# Side-chain choices in a minibinder against heme oxygenase

Target, a heme oxygenase from Flavobacteriales: MLSEYLKRNTAEYHDAAEKLFNSEKIFNKTFTLEDYKKIIVTNYFMLLNSEDKIFNSLSSIYERKLQLIERKKLFLIEMDLESLSVKQTIPSYDIEFDNENEALGALYVIEGSTLGGNVIAKQLSKTEGFENITFNFFGCYQENTGSMWKTFKEVLDTNVEEENYNEVLSGAKKLYTFLLNLN

Starting design, a 64-residue minibinder: MSEEQLERARKVAEANPEFAEVFEKLLEMIGVEAFADFVEDNDGEDATDEEYEELLEALDHLFF

In silico complex, binder last:
Amino acid sequence: MLSEYLKRNTAEYHDAAEKLFNSEKIFNKTFTLEDYKKIIVTNYFMLLNSEDKIFNSLSSIYERKLQLIERKKLFLIEMDLESLSVKQTIPSYDIEFDNENEALGALYVIEGSTLGGNVIAKQLSKTEGFENITFNFFGCYQENTGSMWKTFKEVLDTNVEEENYNEVLSGAKKLYTFLLNLN
Amino acid sequence: MSEEQLERARKVAEANPEFAEVFEKLLEMIGVEAFADFVEDNDGEDATDEEYEELLEALDHLFF
Repeated sequence: MLSEYLKRNTAEYHDAAEKLFNSEKIFNKTFTLEDYKKIIVTNYFMLLNSEDKIFNSLSSIYERKLQLIERKKLFLIEMDLESLSVKQTIPSYDIEFDNENEALGALYVIEGSTLGGNVIAKQLSKTEGFENITFNFFGCYQENTGSMWKTFKEVLDTNVEEENYNEVLSGAKKLYTFLLNLN
Repeated sequence: MSEEQLERARKVAEANPEFAEVFEKLLEMIGVEAFADFVEDNDGEDATDEEYEELLEALDHLFF
């Protein structure tokens, strides 16, 4: 299945991200506001440079099947940056998706991160220094996080032929590489 | 941490062998106590096997 193929072939990027952002600090409660700002800014640049390009590359079939309007997140993370008083610097990066399959692969990266994002929001809400933080981006789906991810995987598994799996993977790798190069 | 919490976490890992590497990786990263606390905090007293599986997937994709 495509979702299993993607998980198997992107594991090295997950490992790299966990090291880059110090995931252990989430669970031992030593994650600081500065650590959080680093992750939020990284996700902001990802969405700023990719979200519209991804969504514009997806056909009306995926627009309906995935409920793409409900999956837009750039405005949410902009609210979070404003509340953190973080000034954005627009990086000079080019990311391009060659076709719809690459756009799906990039969206897999964004949507896959929402399960972890909900975990981060819950853990940080119990962490000293985060008493006044609202998690609009990381808590974007709240109680619907599981169902949104399950629906996304089901659409991938039922609408992409095996001969196109490599194009989907290519889009996922492009976005992971973009994320890791921002740091 | 209670023995009951540890046993529930172990049962979830055993029921889902495709996640065995994720479980071992998480134990290395955060330790048994933090993992068990996290499972309890996120699943409550009535968590289902499906909810444990979703939690394990979330922990594998923590940042991306």

The site was largely helical. In the starting model, the binder's C-terminal loop, H61 to F64, lay among target residues including H14, A17, F21, I120 and Y176. The binder's second, third and fourth helices reached target F27, L115, V119 and W149, and made salt bridges with target K126 and K153.

All structures and changes in binding described here were computed, and none was checked by experiment. Every mutation was in the binder, and each candidate was built from and compared with the best design so far.

## Candidate 1: L62V

Binder L62, in the terminal loop, packed against target S23, F27, G116, V119 and I120. Replacing it with valine was predicted to be deleterious. No reliable pose emerged, so the new contacts were unknown. Valine is shorter and branches next to the backbone, and it may have been unable to span this mostly nonpolar patch.

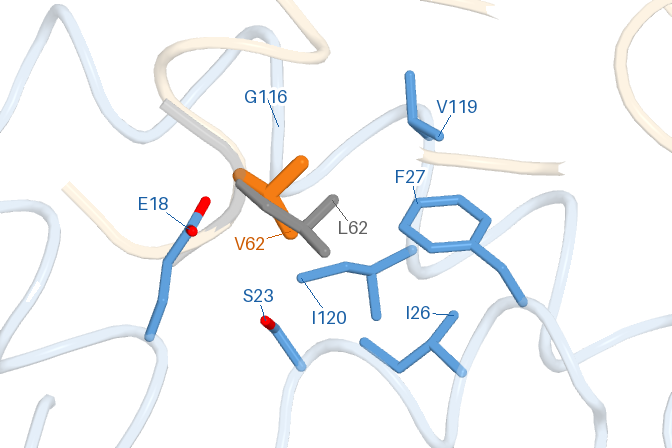
The L62V mutation near target F27, V119 and I120, with the old side chain in gray, the new one in orange and target residues in blue. These views use one predicted model apiece and draw its polar contacts as dashes; the text counts only contacts that most of the models share.

## Candidate 2: D41S

On the third helix, binder D41 formed a salt bridge with target K126. The change to serine was predicted to be neutral, and it was not kept. Serine lacks the charge for that bridge, which suggested that the pair mattered little at this stage, although the candidate could not be placed with confidence.

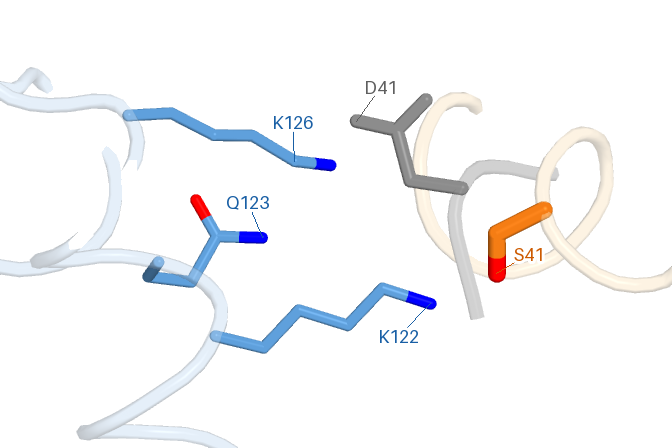
D41S laid onto the earlier design's pose, beside target K122, Q123 and K126.

## Candidate 3: F38Y and F63W

Binder F38, on the third helix, touched target V119, while F63 in the loop sat among target A17, E18, F21, S23, I26, I39 and I120. Enlarging both was predicted to be deleterious. The binding mode was uncertain. Tryptophan may have crowded the pocket, or the tyrosine hydroxyl may have suited its surroundings poorly, but the two effects could not be separated.

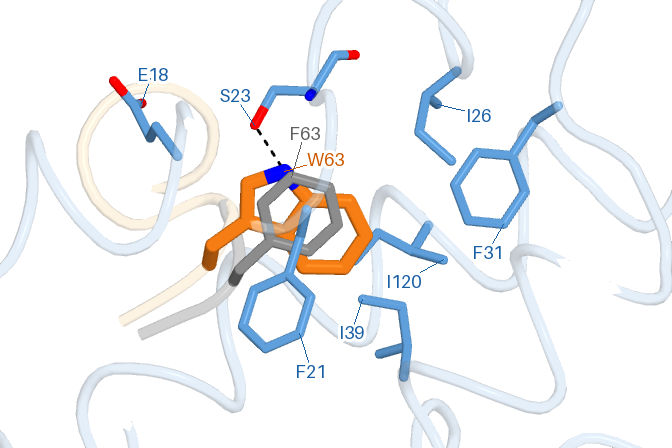
F63W among target F21, I26, I39 and I120.

## Candidate 4: F38L and L62V

This candidate shortened binder F38, the neighbor of target V119, along with L62, which lay across target F27, V119 and I120. The predicted effect was deleterious, with no dependable pose. Since L62V had been unfavorable alone, it could have accounted for the result, leaving the value of F38L unknown.

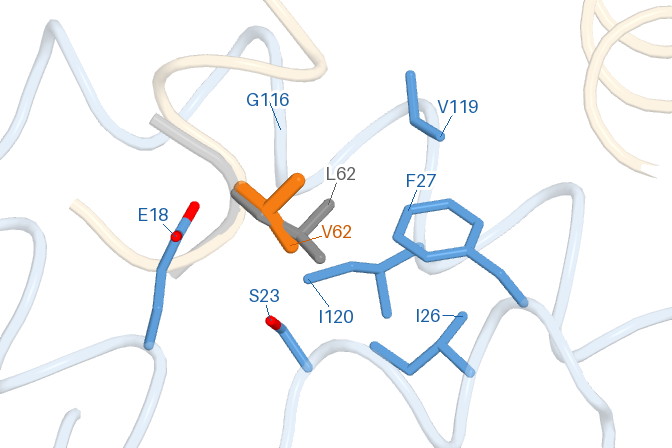
L62V beside target S23, F27, V119 and I120.

## Candidate 5: N42Q and F64Y

Binder N42, in the loop after the third helix, had no steady contact with the target. The terminal F64 packed against target A17, F21, N43, M46, Y176 and L179, and its backbone hydrogen-bonded to target H14 and Y176. Together the mutations were predicted to be beneficial, and this became the best design so far.

Y64 retained those contacts and added a hydrogen bond to target N43. The longer Q42 reached target V119, K122 and Q123, making hydrogen bonds with each, while binder L26 and M29 gained contact with target F27. Either mutation could have helped. Tyrosine plausibly suited a greasy pocket containing one polar amide.

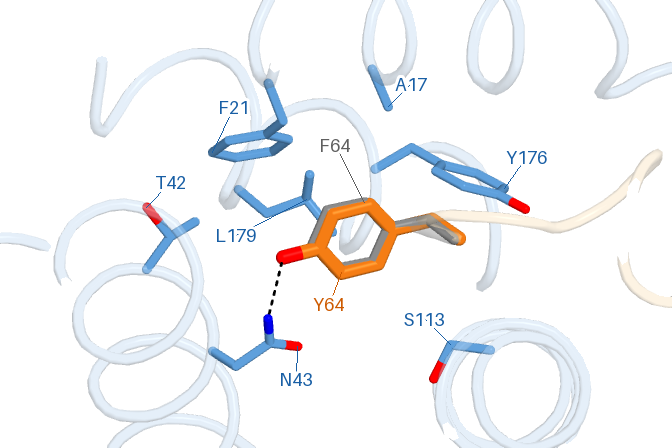
F64Y surrounded by target A17, F21, N43, Y176 and L179.

## Candidate 6: L26Y and M29K

On the second helix, binder L26 rested on target F27, and M29 on target E24 and F27. This pair was predicted to be beneficial, and both mutations were carried forward.

Y26 still packed against target F27 and also hydrogen-bonded to target E18. Binder K29 formed a salt bridge with the same glutamate and a hydrogen bond with target S23. Supplying partners for this acidic, polar edge probably helped, though neither mutation was tested alone. Elsewhere, binder H61 gained target W149, and L62 lost target S23 and V119.

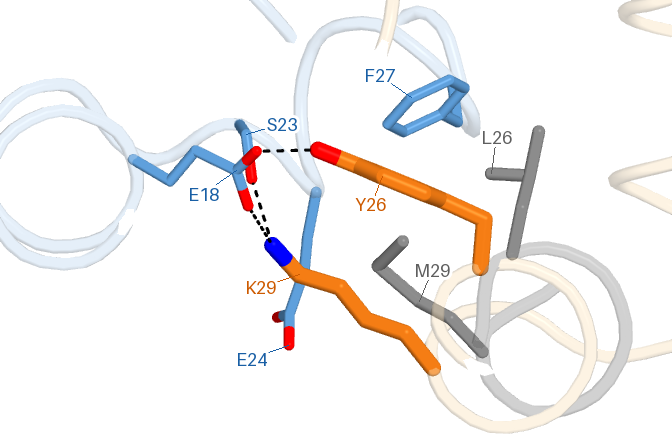
L26Y and M29K beside target E18, S23, E24 and F27.

## Candidate 7: H61T and Y64Q

Binder H61 packed against target H14, G112, L115 and W149, while Y64 occupied the pocket around target F21, N43 and Y176. Exchanging both rings for smaller polar groups was predicted to be strongly deleterious.

T61 made only a backbone hydrogen bond to target H14, and Q64 touched only that same histidine. Binder K25 and Y26 also lost their polar links to the target. The loop had probably lost much of its anchoring, although the share due to each mutation was unknown.

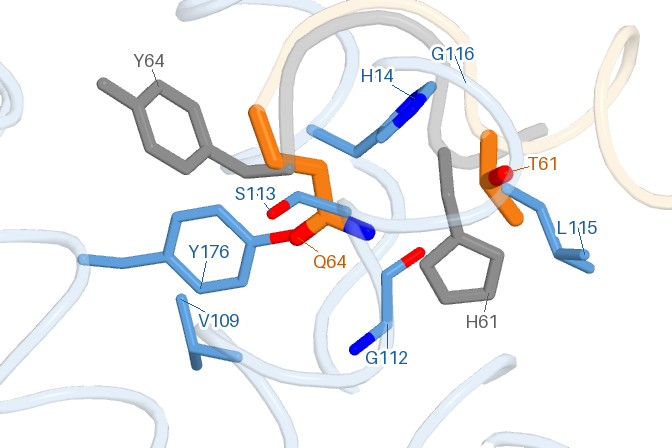
H61T and Y64Q near target H14, G112, L115 and Y176.

## Candidate 8: F38V

By now, binder F38 contacted target F27, V119 and Q123. Reducing it to valine was predicted to be strongly beneficial, making this the best design so far.

V38 kept target F27 and Q123 but no longer touched V119. Its binder neighbor D37 gained salt bridges with target K29 and K126 and a hydrogen bond with target Q123, while binder D41 lost its bridge to target K29 and some contact with K126. Removing the bulky ring may have let the third helix settle into a better position against these polar residues.

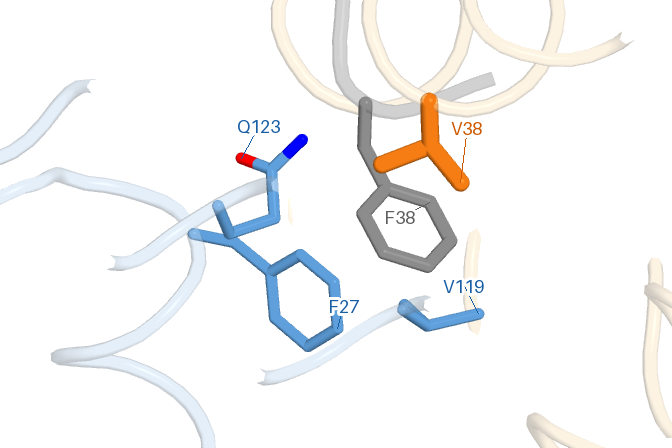
F38V facing target F27, V119 and Q123.

## Candidate 9: Y64W

Binder Y64 packed among target A17, F21, M46 and L179 and hydrogen-bonded to target N43. With tryptophan in its place, the predicted effect was strongly deleterious.

W64 nevertheless kept the pocket contacts, including a hydrogen bond to N43, and added target T42 and V109. Elsewhere, binder D37 lost its bond to target Q123. The contacts did not readily explain so large a penalty; the larger ring may have fitted only with strain.

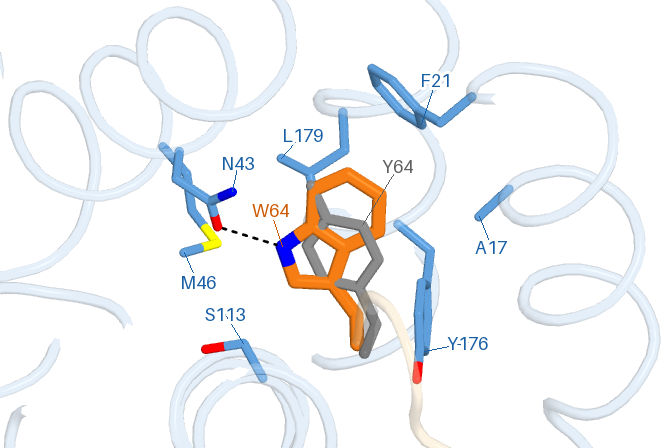
Y64W among target F21, N43, M46 and Y176.

## Candidate 10: L59R

Binder L59, on the fourth helix, packed against target F27. Arginine here was predicted to be strongly deleterious, and no trustworthy pose was obtained. A long, charged side chain was probably a poor substitute for leucine in this nonpolar contact.

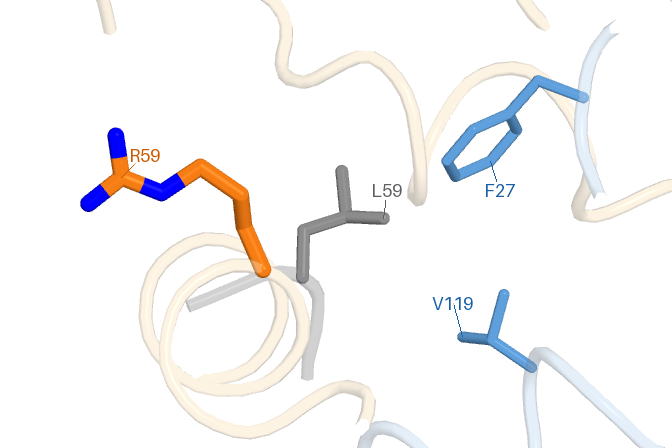
L59R near target F27 and V119.

## Candidate 11: L62R

In the best design so far, binder L62 touched target F27 and I120. Its mutation to arginine was predicted to be strongly deleterious.

R62 left both partners and instead hydrogen-bonded to target H14 and Y176. Binder K25 lost its salt bridges with target D15 and E18. The new bonds apparently did not repay these losses. Together with L62V, this suggested that the position needed both the reach and the nonpolar character of leucine.

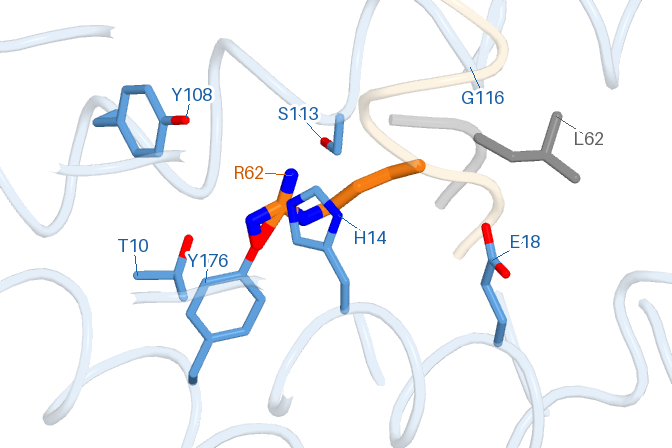
L62R with target H14, E18, Y108 and Y176.

## Candidate 12: K25R

From the second helix, binder K25 formed salt bridges with target D15 and E18. Arginine was predicted to be neutral, so lysine stayed. R25 only grazed target E18. Perhaps retaining a positive charge near the acidic patch was sufficient, or the bridges contributed little.

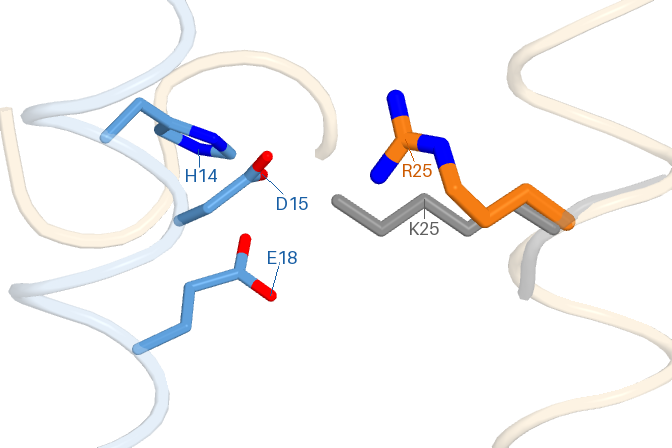
K25R beside target H14, D15 and E18.

## Candidate 13: D41W and Y64N

Binder D41 now touched target K122, hydrogen-bonded to Q123 and paired with K126, while binder Y64 filled the pocket by target F21 and N43. The double mutation was predicted to be strongly deleterious and gave no reliable pose. Asparagine would probably have left the pocket underfilled, and tryptophan removed a charge facing target lysines. Either or both could have been responsible.

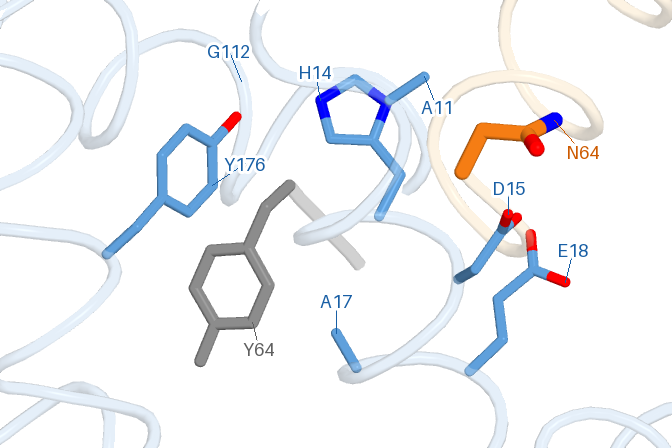
Y64N laid onto the earlier design's pose, near target H14, A17 and Y176.

## Candidate 14: Y64F

Binder Y64 combined ring packing with a hydrogen bond to target N43. Removing only its hydroxyl was predicted to be deleterious.

F64 touched the same pocket residues and made backbone hydrogen bonds to target H14 and Y176, but the bond to N43 was gone. This comparison isolated the hydroxyl and suggested that F64Y had contributed to the gain in candidate 5.

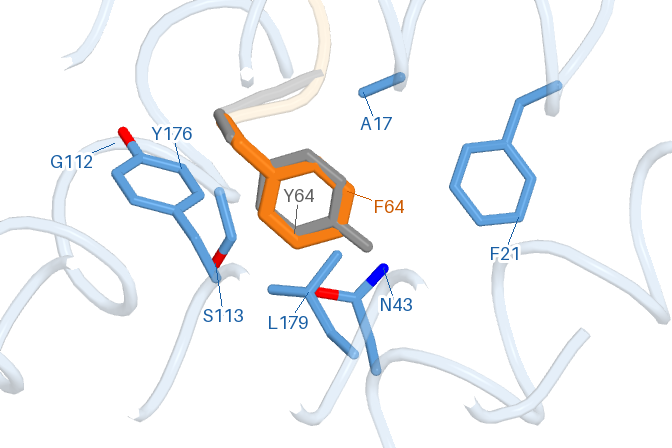
Y64F among target A17, F21, N43 and Y176.

## Candidate 15: L59M

Binder L59, the fourth-helix partner of target F27, was changed to another nonpolar residue. Methionine was predicted to be deleterious, though less so than arginine.

M59 kept target F27 and added V119, while binder L62 regained target S23. These extra contacts did not explain the outcome. The more flexible methionine may have cost more to hold in place than leucine.

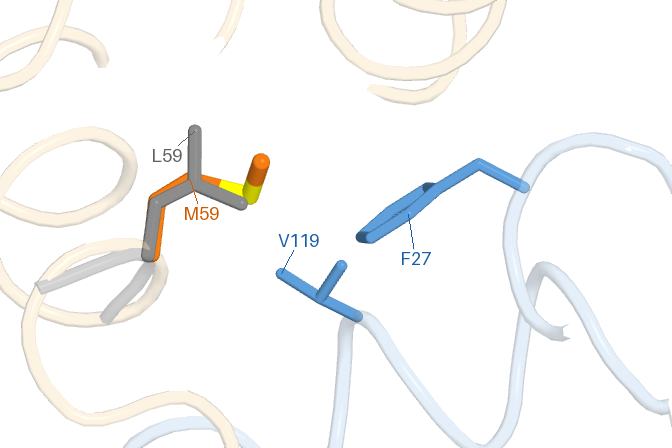
L59M against target F27 and V119.

## Candidate 16: A34P and A58I

Binder A34, on the third helix, just brushed target F27, and A58, on the fourth, lay lightly against target L115, G116 and V119. Mutating both was predicted to be strongly deleterious, and the pose was uncertain. Proline may have disturbed its helix, or isoleucine may have been too large for a close approach to the target; the pair did not distinguish these explanations.

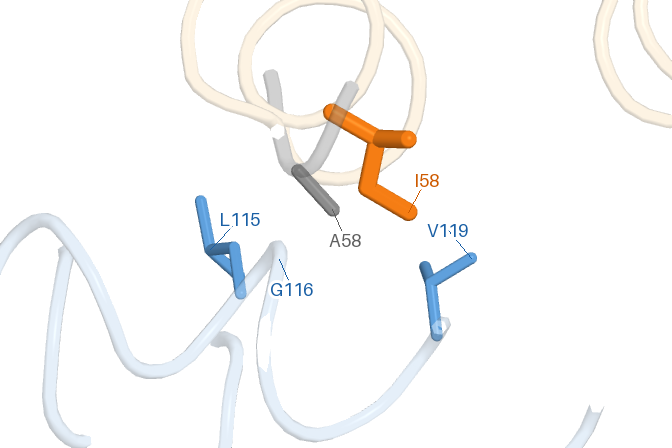
A58I facing target L115, G116 and V119.

## Candidate 17: E18Q and D41E

Binder E18, on the second helix, formed a salt bridge with target K7, and binder D41 contacted target K122, Q123 and K126. The combined change was predicted to be strongly deleterious.

The uncharged Q18 scarcely reached target K7. E41 kept the hydrogen bond to target Q123 but moved its salt bridge to target K29. Binder D37 lost its links to target K29, Q123 and K126, although binder Q42 regained contacts with target V119 and K122. The longer acid may have displaced its neighbor, but the lost bridge to K7 could also have mattered.

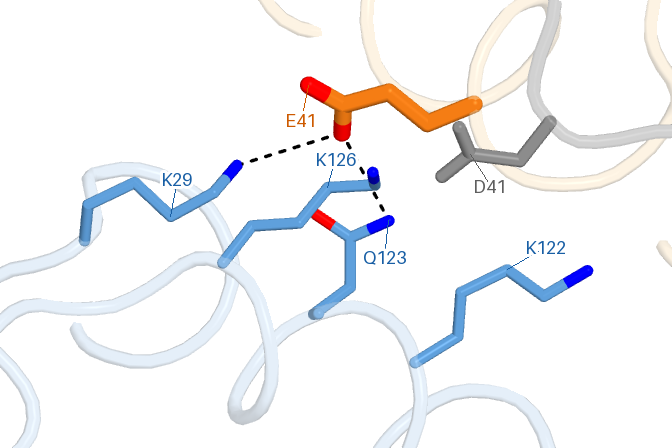
D41E among target K29, K122, Q123 and K126.

## The final design

Candidate 8 was the best overall, carrying L26Y, M29K, F38V, N42Q and F64Y. It was predicted to bind far better than the starting design, and its interface was modelled with confidence.

Final sequence: MSEEQLERARKVAEANPEFAEVFEKYLEKIGVEAFADVVEDQDGEDATDEEYEELLEALDHLFY

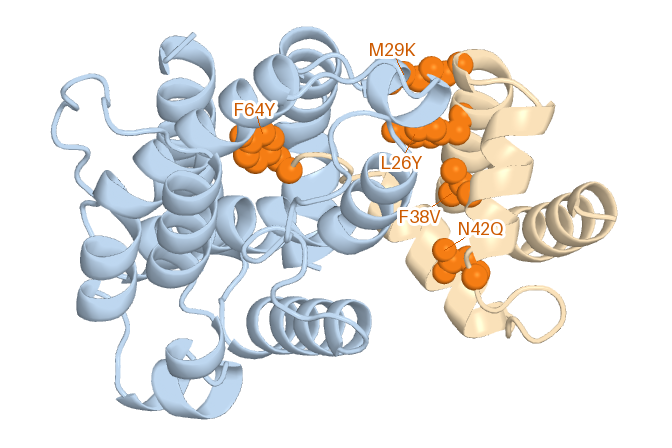
The whole final complex, with the target in pale blue, the binder in pale orange and side chains that differ from the start as orange spheres.

## What the predictions favor at this site

The binder's terminal loop carried much of the modelled interface. The predictions favored tyrosine at position 64, with a ring to fill the pocket and a hydroxyl for target N43. They favored leucine at positions 59 and 62, against target F27 and, for L62, I120. Binder H61 and F63 also packed extensively, though neither was mutated alone.

On the helices, small, nonpolar valine was preferred to phenylalanine at binder position 38. Binder Y26 and K29 were favored as a pair beside target E18, and position 25 accepted lysine or arginine. Acidic binder residues faced the target's lysines: E18 and D60 met K7, D37 and D41 met K126, E50 met K150, and E57 met K153. Their individual value remained uncertain, as did that of binder Q42, which had no steady contact in the final model.

The predictions argued against arginine at binder positions 59 and 62, methionine at 59, valine at 62, and tryptophan or phenylalanine at 64. Small polar residues at 64 appeared only in strongly unfavorable pairs. Overall, the models favored side chains matched to the size and polarity of each patch, and extra contacts alone were a poor guide.